Tuning a minibinder against a TonB C-terminal domain protein

The target is a TonB C-terminal domain-containing protein from an unclassified Stenotrophomonas: MTSIGKWMLAGLIAGFSPVSMASTDLEAEYVAAIHSSVLANWIAPATLKPGSRCEVKVVQLPGGTIASATATADCEFDEAGKASIEAAVLRAQPLPYRGFESVFQRWMMLTFQVPSR

The starting design is a 92-residue minibinder: NELVEALEKMLKKHLKIAKKYDPDTAGFFEKFMNKVLKEAKAGKISKKELKAFEKIDEYFEEIEENEDDEEKVEELFLKIDELMVAFMEAHQ

The two are predicted to dock like this:
């Protein structure tokens, strides 16, 4: 089964290796800027299990306005955790856009992880 | 007004297509449609903007002709989104 947006998945995971091409560097910077913006807005509930991960499907318009933010079926967070990260995406709008127009992604899969002990 | 009626018919057709193929953003398209109709009733639609609406109509036709090509459909919605956002920003 294929879906629209499958091609635009991008995630930032600690230890990500840089790619040597200039457009790839800008894409990595773009995804990192969005990920950081969401993290800055995240009020994580105390119920989240250390080391747990959540993937969130984010749909946006040019300019960084959020159309939807939905934790995927693979998200390990409880319902409060899912609601909290979805709300963080909405609070982060407008997502970074200026300077990133050439690497703009309508659809993104963003991965968030609770620190392990 | 003939322009308002023509735009309403066209944009309602577009909204149905958006709801079918791009439901996550269809709510923003509906806001765009309502704003276009309001501005048209007020006589505030430029000729440049009318050409943009014609271009949007062409993109929606291409979406329907290419419904099985996910990459093409995504590309066409991005083009529609860009024109929609430009209009909304110009008419804040």
């Amino acid at each position: 089964m294929t879906s629209i947006g499958k091609w635009m998945l991008a995630g930032l995971i600690a230890g990500f290796s840089p790619v040597s091409m200039a457009s790839t560097d800008l894409e990595a910077e773009y995804v990192a800027a969005i990920h950081s913006s969401v993290l800055a807005n995240w009020i994580a509930p105390a119920t989240l299990k250390p080391g747990s991960r959540c993937e969130v499907k984010v749909v946006q318009l040019p300019g960084g306005t959020i159309a939807s933010a939905t934790a995927t079926a693979d998200c390990e967070f409880d319902e409060a955790g899912k609601a909290s990260i979805e709300a963080a995406v909405l609070r982060a709008q407008p997502l970074p856009y200026r300077g990133f127009e050439s690497v703009f992604q309508r659809w993104m899969m963003l991965t968030f992880q609770v620190p392990s002990r | 007004n003939e322009l308002v009626e023509a735009l309403e018919k066209m944009l309602k057709k577009h909204l149905k297509i958006a709801k079918k193929y791009d439901p996550d953003t269809a709510g923003f398209f509906e806001k765009f449609m309502n704003k276009v109709l309001k501005e048209a009733k007020a006589g505030k639609i430029s000729k440049k903007e009318l050409k943009a609406f014609e271009k949007i109509d062409e993109y929606f036709e291409e979406i329907e002709e290419n419904e099985d090509d996910e990459e093409k459909v995504e590309e066409l919605f991005l083009k529609i989104d860009e024109l929609m956002v430009a209009f909304m920003e110009a008419h804040q």

The site combines the target's strand residues K57, V59, A67, S68 and W107 with its loop residues L61, P62, T65, I66, F104 and R106. It offers nonpolar surface alongside positive charges, and the binder faces it mainly with helices 2 and 4. Every structure and binding effect here comes from computation rather than measurement.

Each step makes one or more substitutions in the parent sequence, meaning the best binder so far. Substitutions always belong to the binder, and target residues are identified as such.

Step 1. Is the effect of T25I/D81I on affinity positive, negative or null? T25, in helix 2, rests against target L61. D81, in helix 4, touches target L61 and P62 and forms a salt bridge with target R106. Result: Predicted to be strongly negative. The variant has no reliable binding pose and is dropped. Losing the salt bridge is a plausible cause, but the two substitutions cannot be separated.

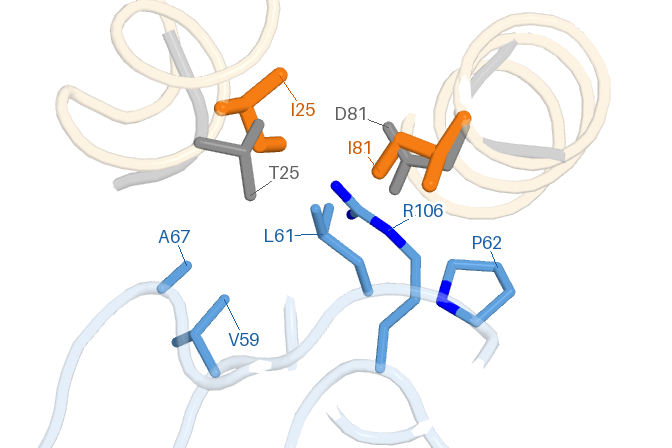
T25I/D81I overlaid on the parent's pose, with old side chains gray, new ones orange, and target V59, L61, P62, A67 and R106 blue. These views use one predicted model apiece and draw its polar contacts as dashes; the text counts only contacts that most of the models share.

Step 2. Does T25V compromise binding? The threonine being replaced lies against target L61. Result: It doesn't; predicted binding strengthens, and T25V enters the parent sequence. V25 only grazes target V59, L61, A67 and R106. Binder L78 shifts from target R106 to P62, and binder D24 loses a hydrogen bond to target S68. Valine keeps threonine's shape while trading a hydroxyl for a methyl, which probably suits these largely nonpolar surroundings.

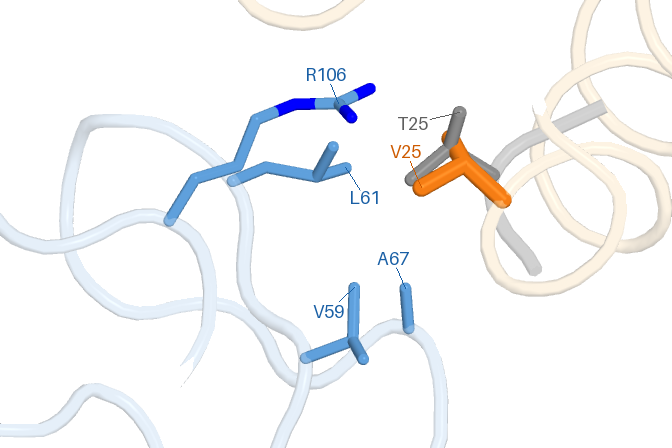
T25V with target V59, L61, A67 and R106.

Step 3. Should you prioritize V25P/E82V when choosing binders to make? V25 lightly brushes the patch around target L61, while E82, in helix 4, sits against target P62. Result: No, deprioritize it; predicted binding falls sharply. No dependable pose emerges. Proline lacks a backbone amide hydrogen and may distort helix 2, though the change at position 82 could also contribute.

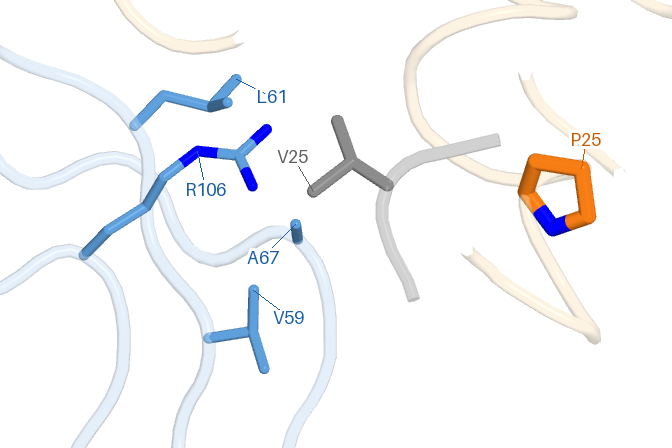
V25P overlaid on the parent's pose, with target V59, L61, A67 and R106.

Step 4. Is the F77L variant going to bind the target worse? F77, in helix 4, makes only glancing contact with target R106. Result: No, it is predicted to bind better, and F77L is carried forward. L77 settles against target R106, and binder V25 now presses on target L61. The smaller, more flexible leucine may fit along the arginine better than a rigid ring does.

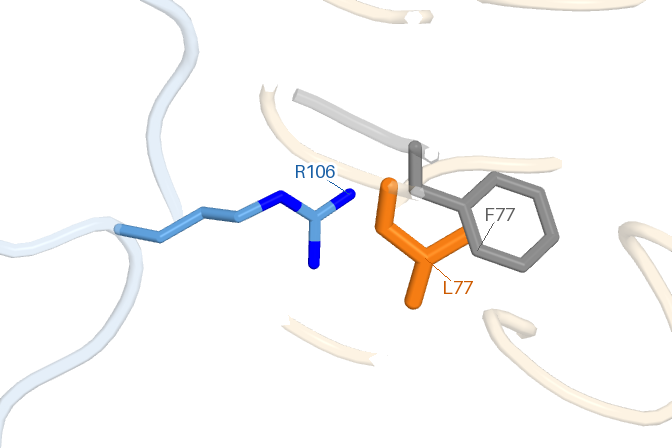
F77L with target R106.

Step 5. Would D24E make a stronger or a weaker candidate? In the current parent, D24 of helix 2 forms a salt bridge with target K57, touches target V59 and S68, and again hydrogen-bonds to that serine. Result: Much weaker, by prediction, so the parent stays. The variant cannot be placed on the target with confidence. The charge is unchanged, so the extra methylene may be hard to accommodate in this particular sequence.

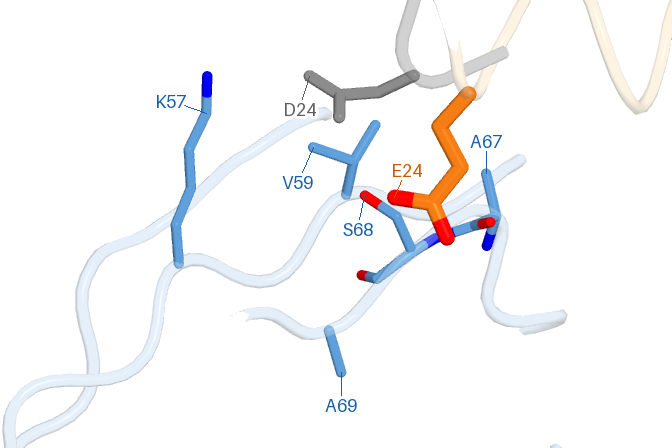
D24E overlaid on the parent's pose, with target K57, V59, A67, S68 and A69.

Step 6. What is the impact of Q92A on binding strength? Q92 is the binder's last residue and has no lasting contact with the target. Result: Computed binding strength is essentially unaffected, and Q92 stays. Alanine makes no steady contact either, which likely explains the indifference.

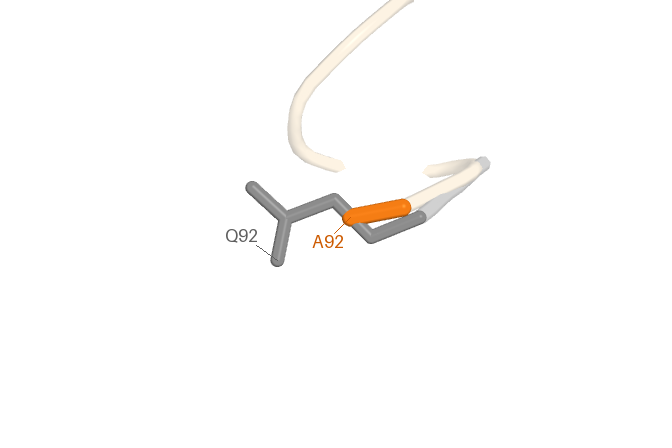
Q92A, with no target residue near enough to draw.

Step 7. Is the effect of A18K/D24E on affinity positive, negative or null? A18, in helix 1, has no stable target contact, while D24 engages target K57, V59 and S68. Result: Predicted to be positive, and both substitutions join the parent sequence. E24 keeps the salt bridge and packing but loses the hydrogen bond to target S68, and binder F28 gains contact with target T65 and A67. D24E alone does badly in the same parent, so its effect appears to depend on K18. The contacts do not explain why, since K18 lies near target R106, a like charge.

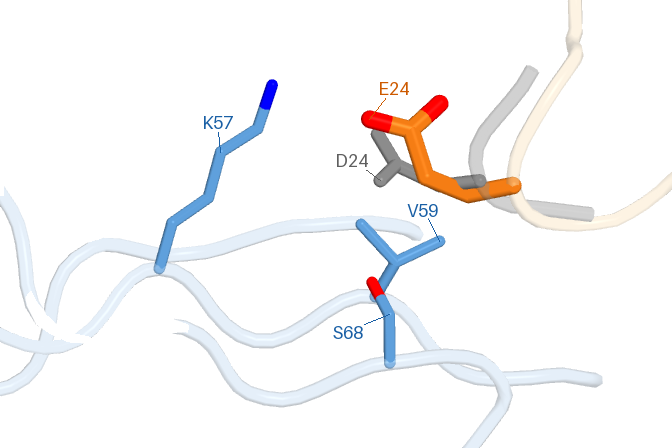
D24E with target K57, V59 and S68.

Step 8. Does V73I compromise binding? V73 sits in helix 4 without steadily touching the target. Result: No, modelled binding is intact but no better, so valine remains. I73 also stays off the interface, where an added methyl group presumably matters little.

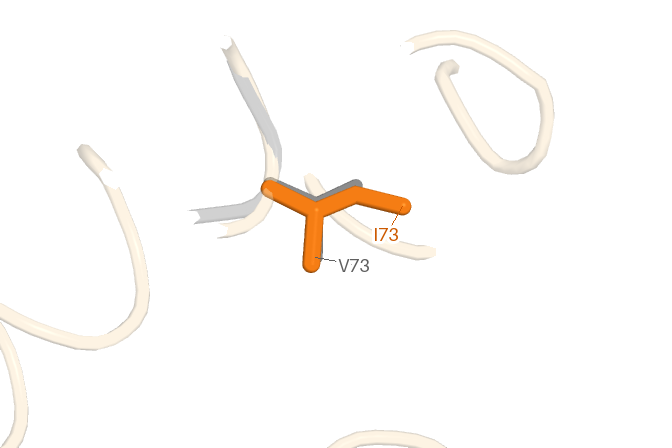
V73I, with no target residue within drawing range.

Step 9. Does V85E deserve priority among binders to make? V85, in helix 4, leans on target L61. Result: No; predicted binding drops steeply. E85 still reaches target L61, but now brings a carboxylate to a hydrocarbon side chain. The likely cost is shielding a charge from water without giving it a partner.

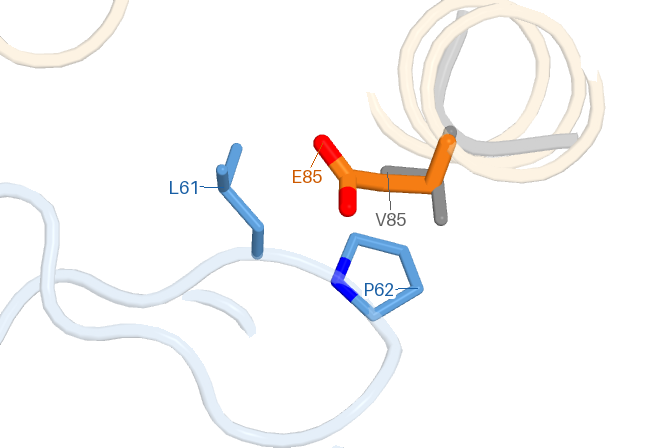
V85E with target L61 and P62.

Step 10. Will the K19R variant bind the target worse? K19 belongs to helix 1 and has no regular partner on the target. Result: No, it is expected to bind about equally, and the parent is unchanged. Arginine keeps the positive charge and finds no lasting contact, so the target probably sees little difference.

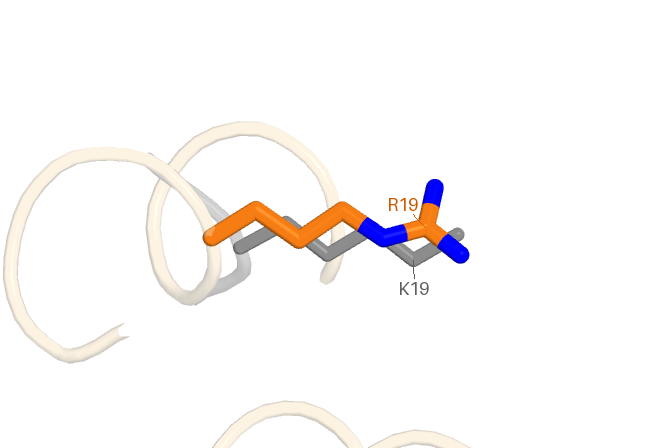
K19R, with no target residue close enough to show.

Step 11. Would H14N make a stronger or a weaker candidate? H14, also in helix 1, makes no sustained target contact. Result: Neither; it seems equivalent in the predictions and is not adopted. Asparagine is just as uninvolved, suggesting that this position adds little directly to binding.

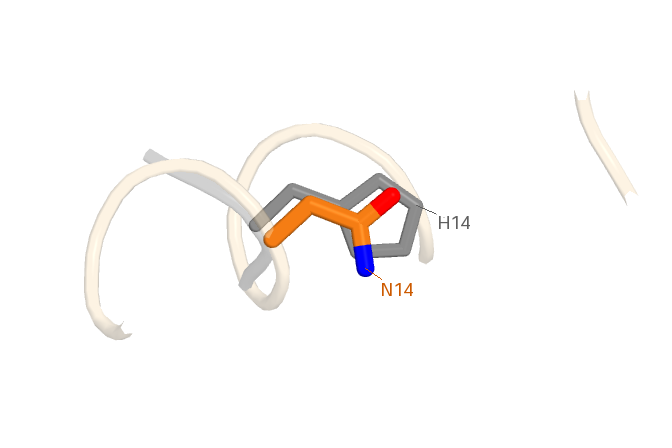
H14N, with no target residue near enough to appear.

Step 12. What does E70Q do to binding strength? E70, in helix 4, touches target T2 in the starting design but has no steady contact in the current parent. Result: Predicted binding strength decreases. Q70 makes no steady contact either, yet the helix's other contacts shift. Binder E74 loses its salt bridge to target R106, binder L77 and L78 leave that arginine, and E74 and L77 meet target W107. Removing a negative charge may indirectly loosen the arrangement around the arginine.

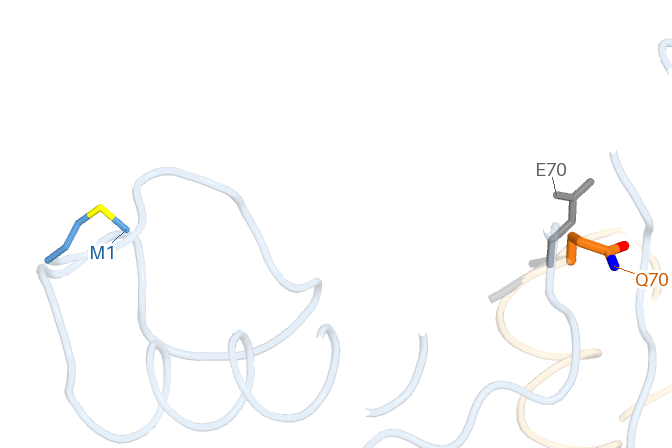
E70Q with target M1.

Step 13. Is the effect of E24Q/F28Y on affinity positive, negative or null? In helix 2, E24 pairs with target K57 and touches target V59 and S68, while F28 covers target L61, T65 and A67. Result: Negative, as computed. Q24 keeps the packing without the salt bridge, Y28 retains only target L61, and binder V25 slips off that leucine. The new polar groups may fit poorly here, but neither substitution, nor any one lost contact, can be singled out.

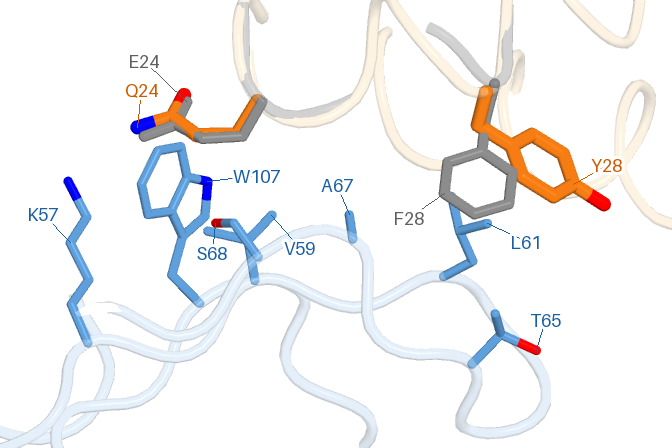
E24Q/F28Y with target K57, V59, L61, T65, A67, S68 and W107.

Step 14. Does F28S compromise binding? The F28 ring spans target L61, T65 and A67. Result: No, predicted binding holds about level, and the parent keeps F28. S28 touches only target L61, and binder V25 again loses its hold there. The ring appears dispensable, and since the same contacts disappear in step 13, their loss alone is unlikely to explain that decline.

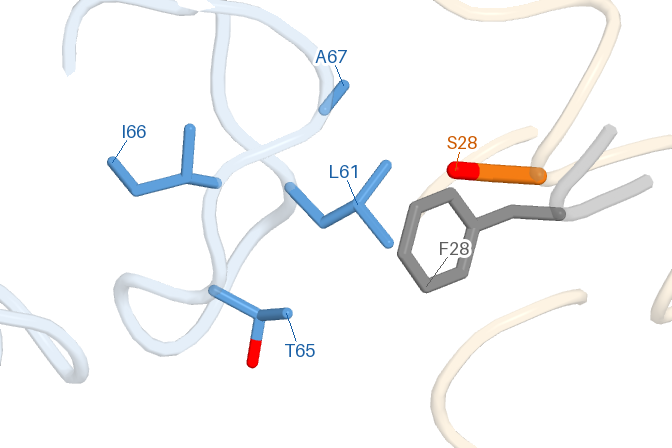
F28S with target L61, T65, I66 and A67.

Step 15. Should you prioritize E24V? E24 supplies the salt bridge to target K57 and lies against target V59 and S68. Result: No particular reason to; expected binding is about unchanged, and E24 stays. V24 gives up the salt bridge and nestles against target V59 and A67. Nonpolar packing may make up for the missing charge pair, or the pair may contribute little to begin with.

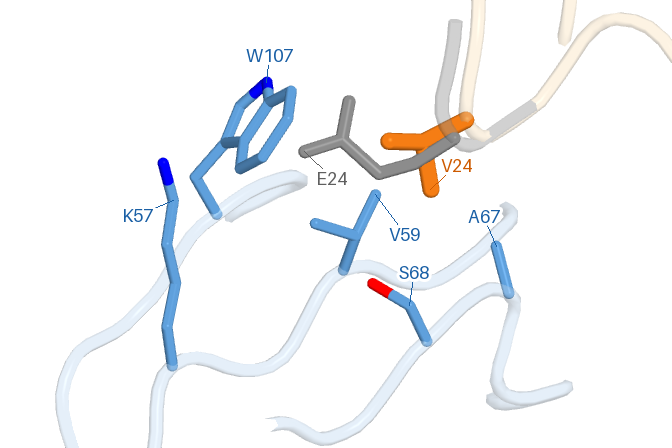
E24V with target K57, V59, A67, S68 and W107.

Step 16. Is D22L/L78R going to bind the target worse? D22, in the loop before helix 2, forms a salt bridge with target R106, and L78, in helix 4, contacts target F104 and R106. Result: Yes, far worse by prediction, with no trustworthy pose. The pair removes an acid and adds a positive charge near the target's arginine. Either could be damaging, and this variant cannot apportion the blame.

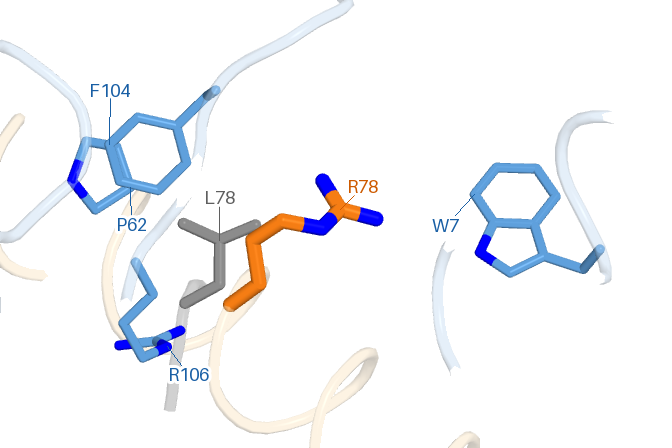
L78R overlaid on the parent's pose, with target W7, P62, F104 and R106.

Step 17. Would L78A make a stronger or a weaker candidate? The parent's leucine fits against target F104 and R106. Result: Weaker, the prediction suggests. A78 still touches target R106 but no longer reaches F104. Binder L77 also loses target R106, and binder E82 loses target P62. Alanine is probably too small to support this stretch of the interface.

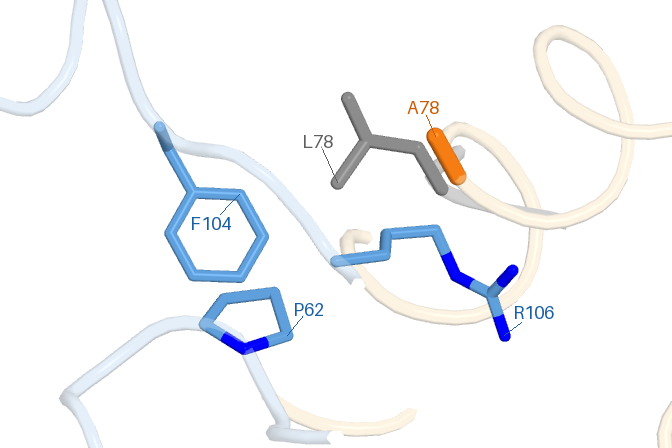
L78A with target P62, F104 and R106.

Step 18. What is the impact of L78I on binding strength? It replaces the leucine that meets target F104 and R106 with its isomer. Result: Modelled binding strength decreases, so L78 stays. I78 keeps both contacts, but binder D81 loses its salt bridge to target R106. Binder E74 gains packing against that arginine, and binder K18 is no longer near it. Isoleucine branches closer to the backbone, which may nudge the arginine into a less favorable position.

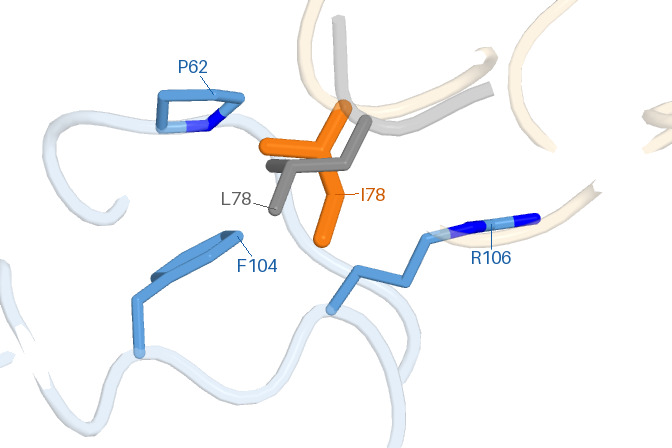
L78I with target P62, F104 and R106.

The best design overall is the parent sequence from step 7, carrying A18K/D24E/T25V/F77L: NELVEALEKMLKKHLKIKKKYDPEVAGFFEKFMNKVLKEAKAGKISKKELKAFEKIDEYFEEIEENEDDEEKVEELLLKIDELMVAFMEAHQ

It is predicted to bind far better than the starting design, and its interface is modelled with confidence.

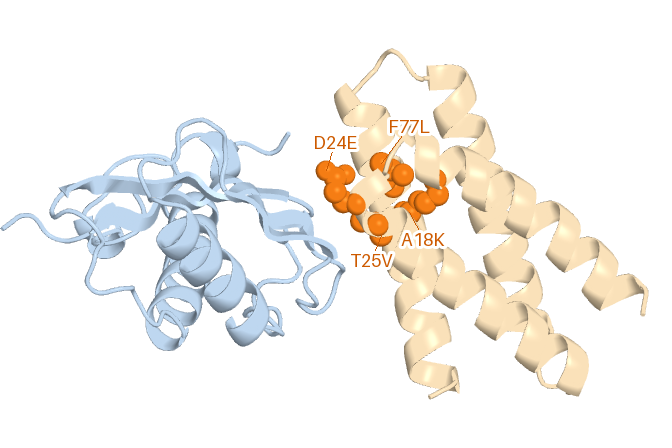
The final complex, with the target pale blue, the binder pale orange, and the side chains changed by A18K/D24E/T25V/F77L as orange spheres.

What does this target want from a binder? Around target R106, the predictions favor acids combined with well-fitted aliphatic side chains. Binder D22, E74 and D81 form the salt bridges, while L77 and L78 lie against the arginine and L78 also reaches target F104. Leucine is preferred to phenylalanine at 77, and to alanine or isoleucine at 78. Glutamate is preferred to glutamine at 70, even without a direct contact.

Around target L61, the predictions favor nonpolar side chains, notably binder V25 and V85, accompanied by M84 and F28. Next door, binder D81 and E82 rest on target P62. Some contact positions are flexible: serine is tolerated at 28 and valine at 24, each on its own. Glutamate at 24 improves on aspartate only in the variant that also has K18, so those two are best carried together.

The predictions argue against placing an acid at 85, beside target L61, and against disturbing the cluster around target R106. They also disfavor T25I/D81I, V25P/E82V, E24Q/F28Y and D22L/L78R, though each is judged only as a pair. The substitutions tried at binder positions 14, 19, 73 and 92, all off the interface, bring no predicted gain.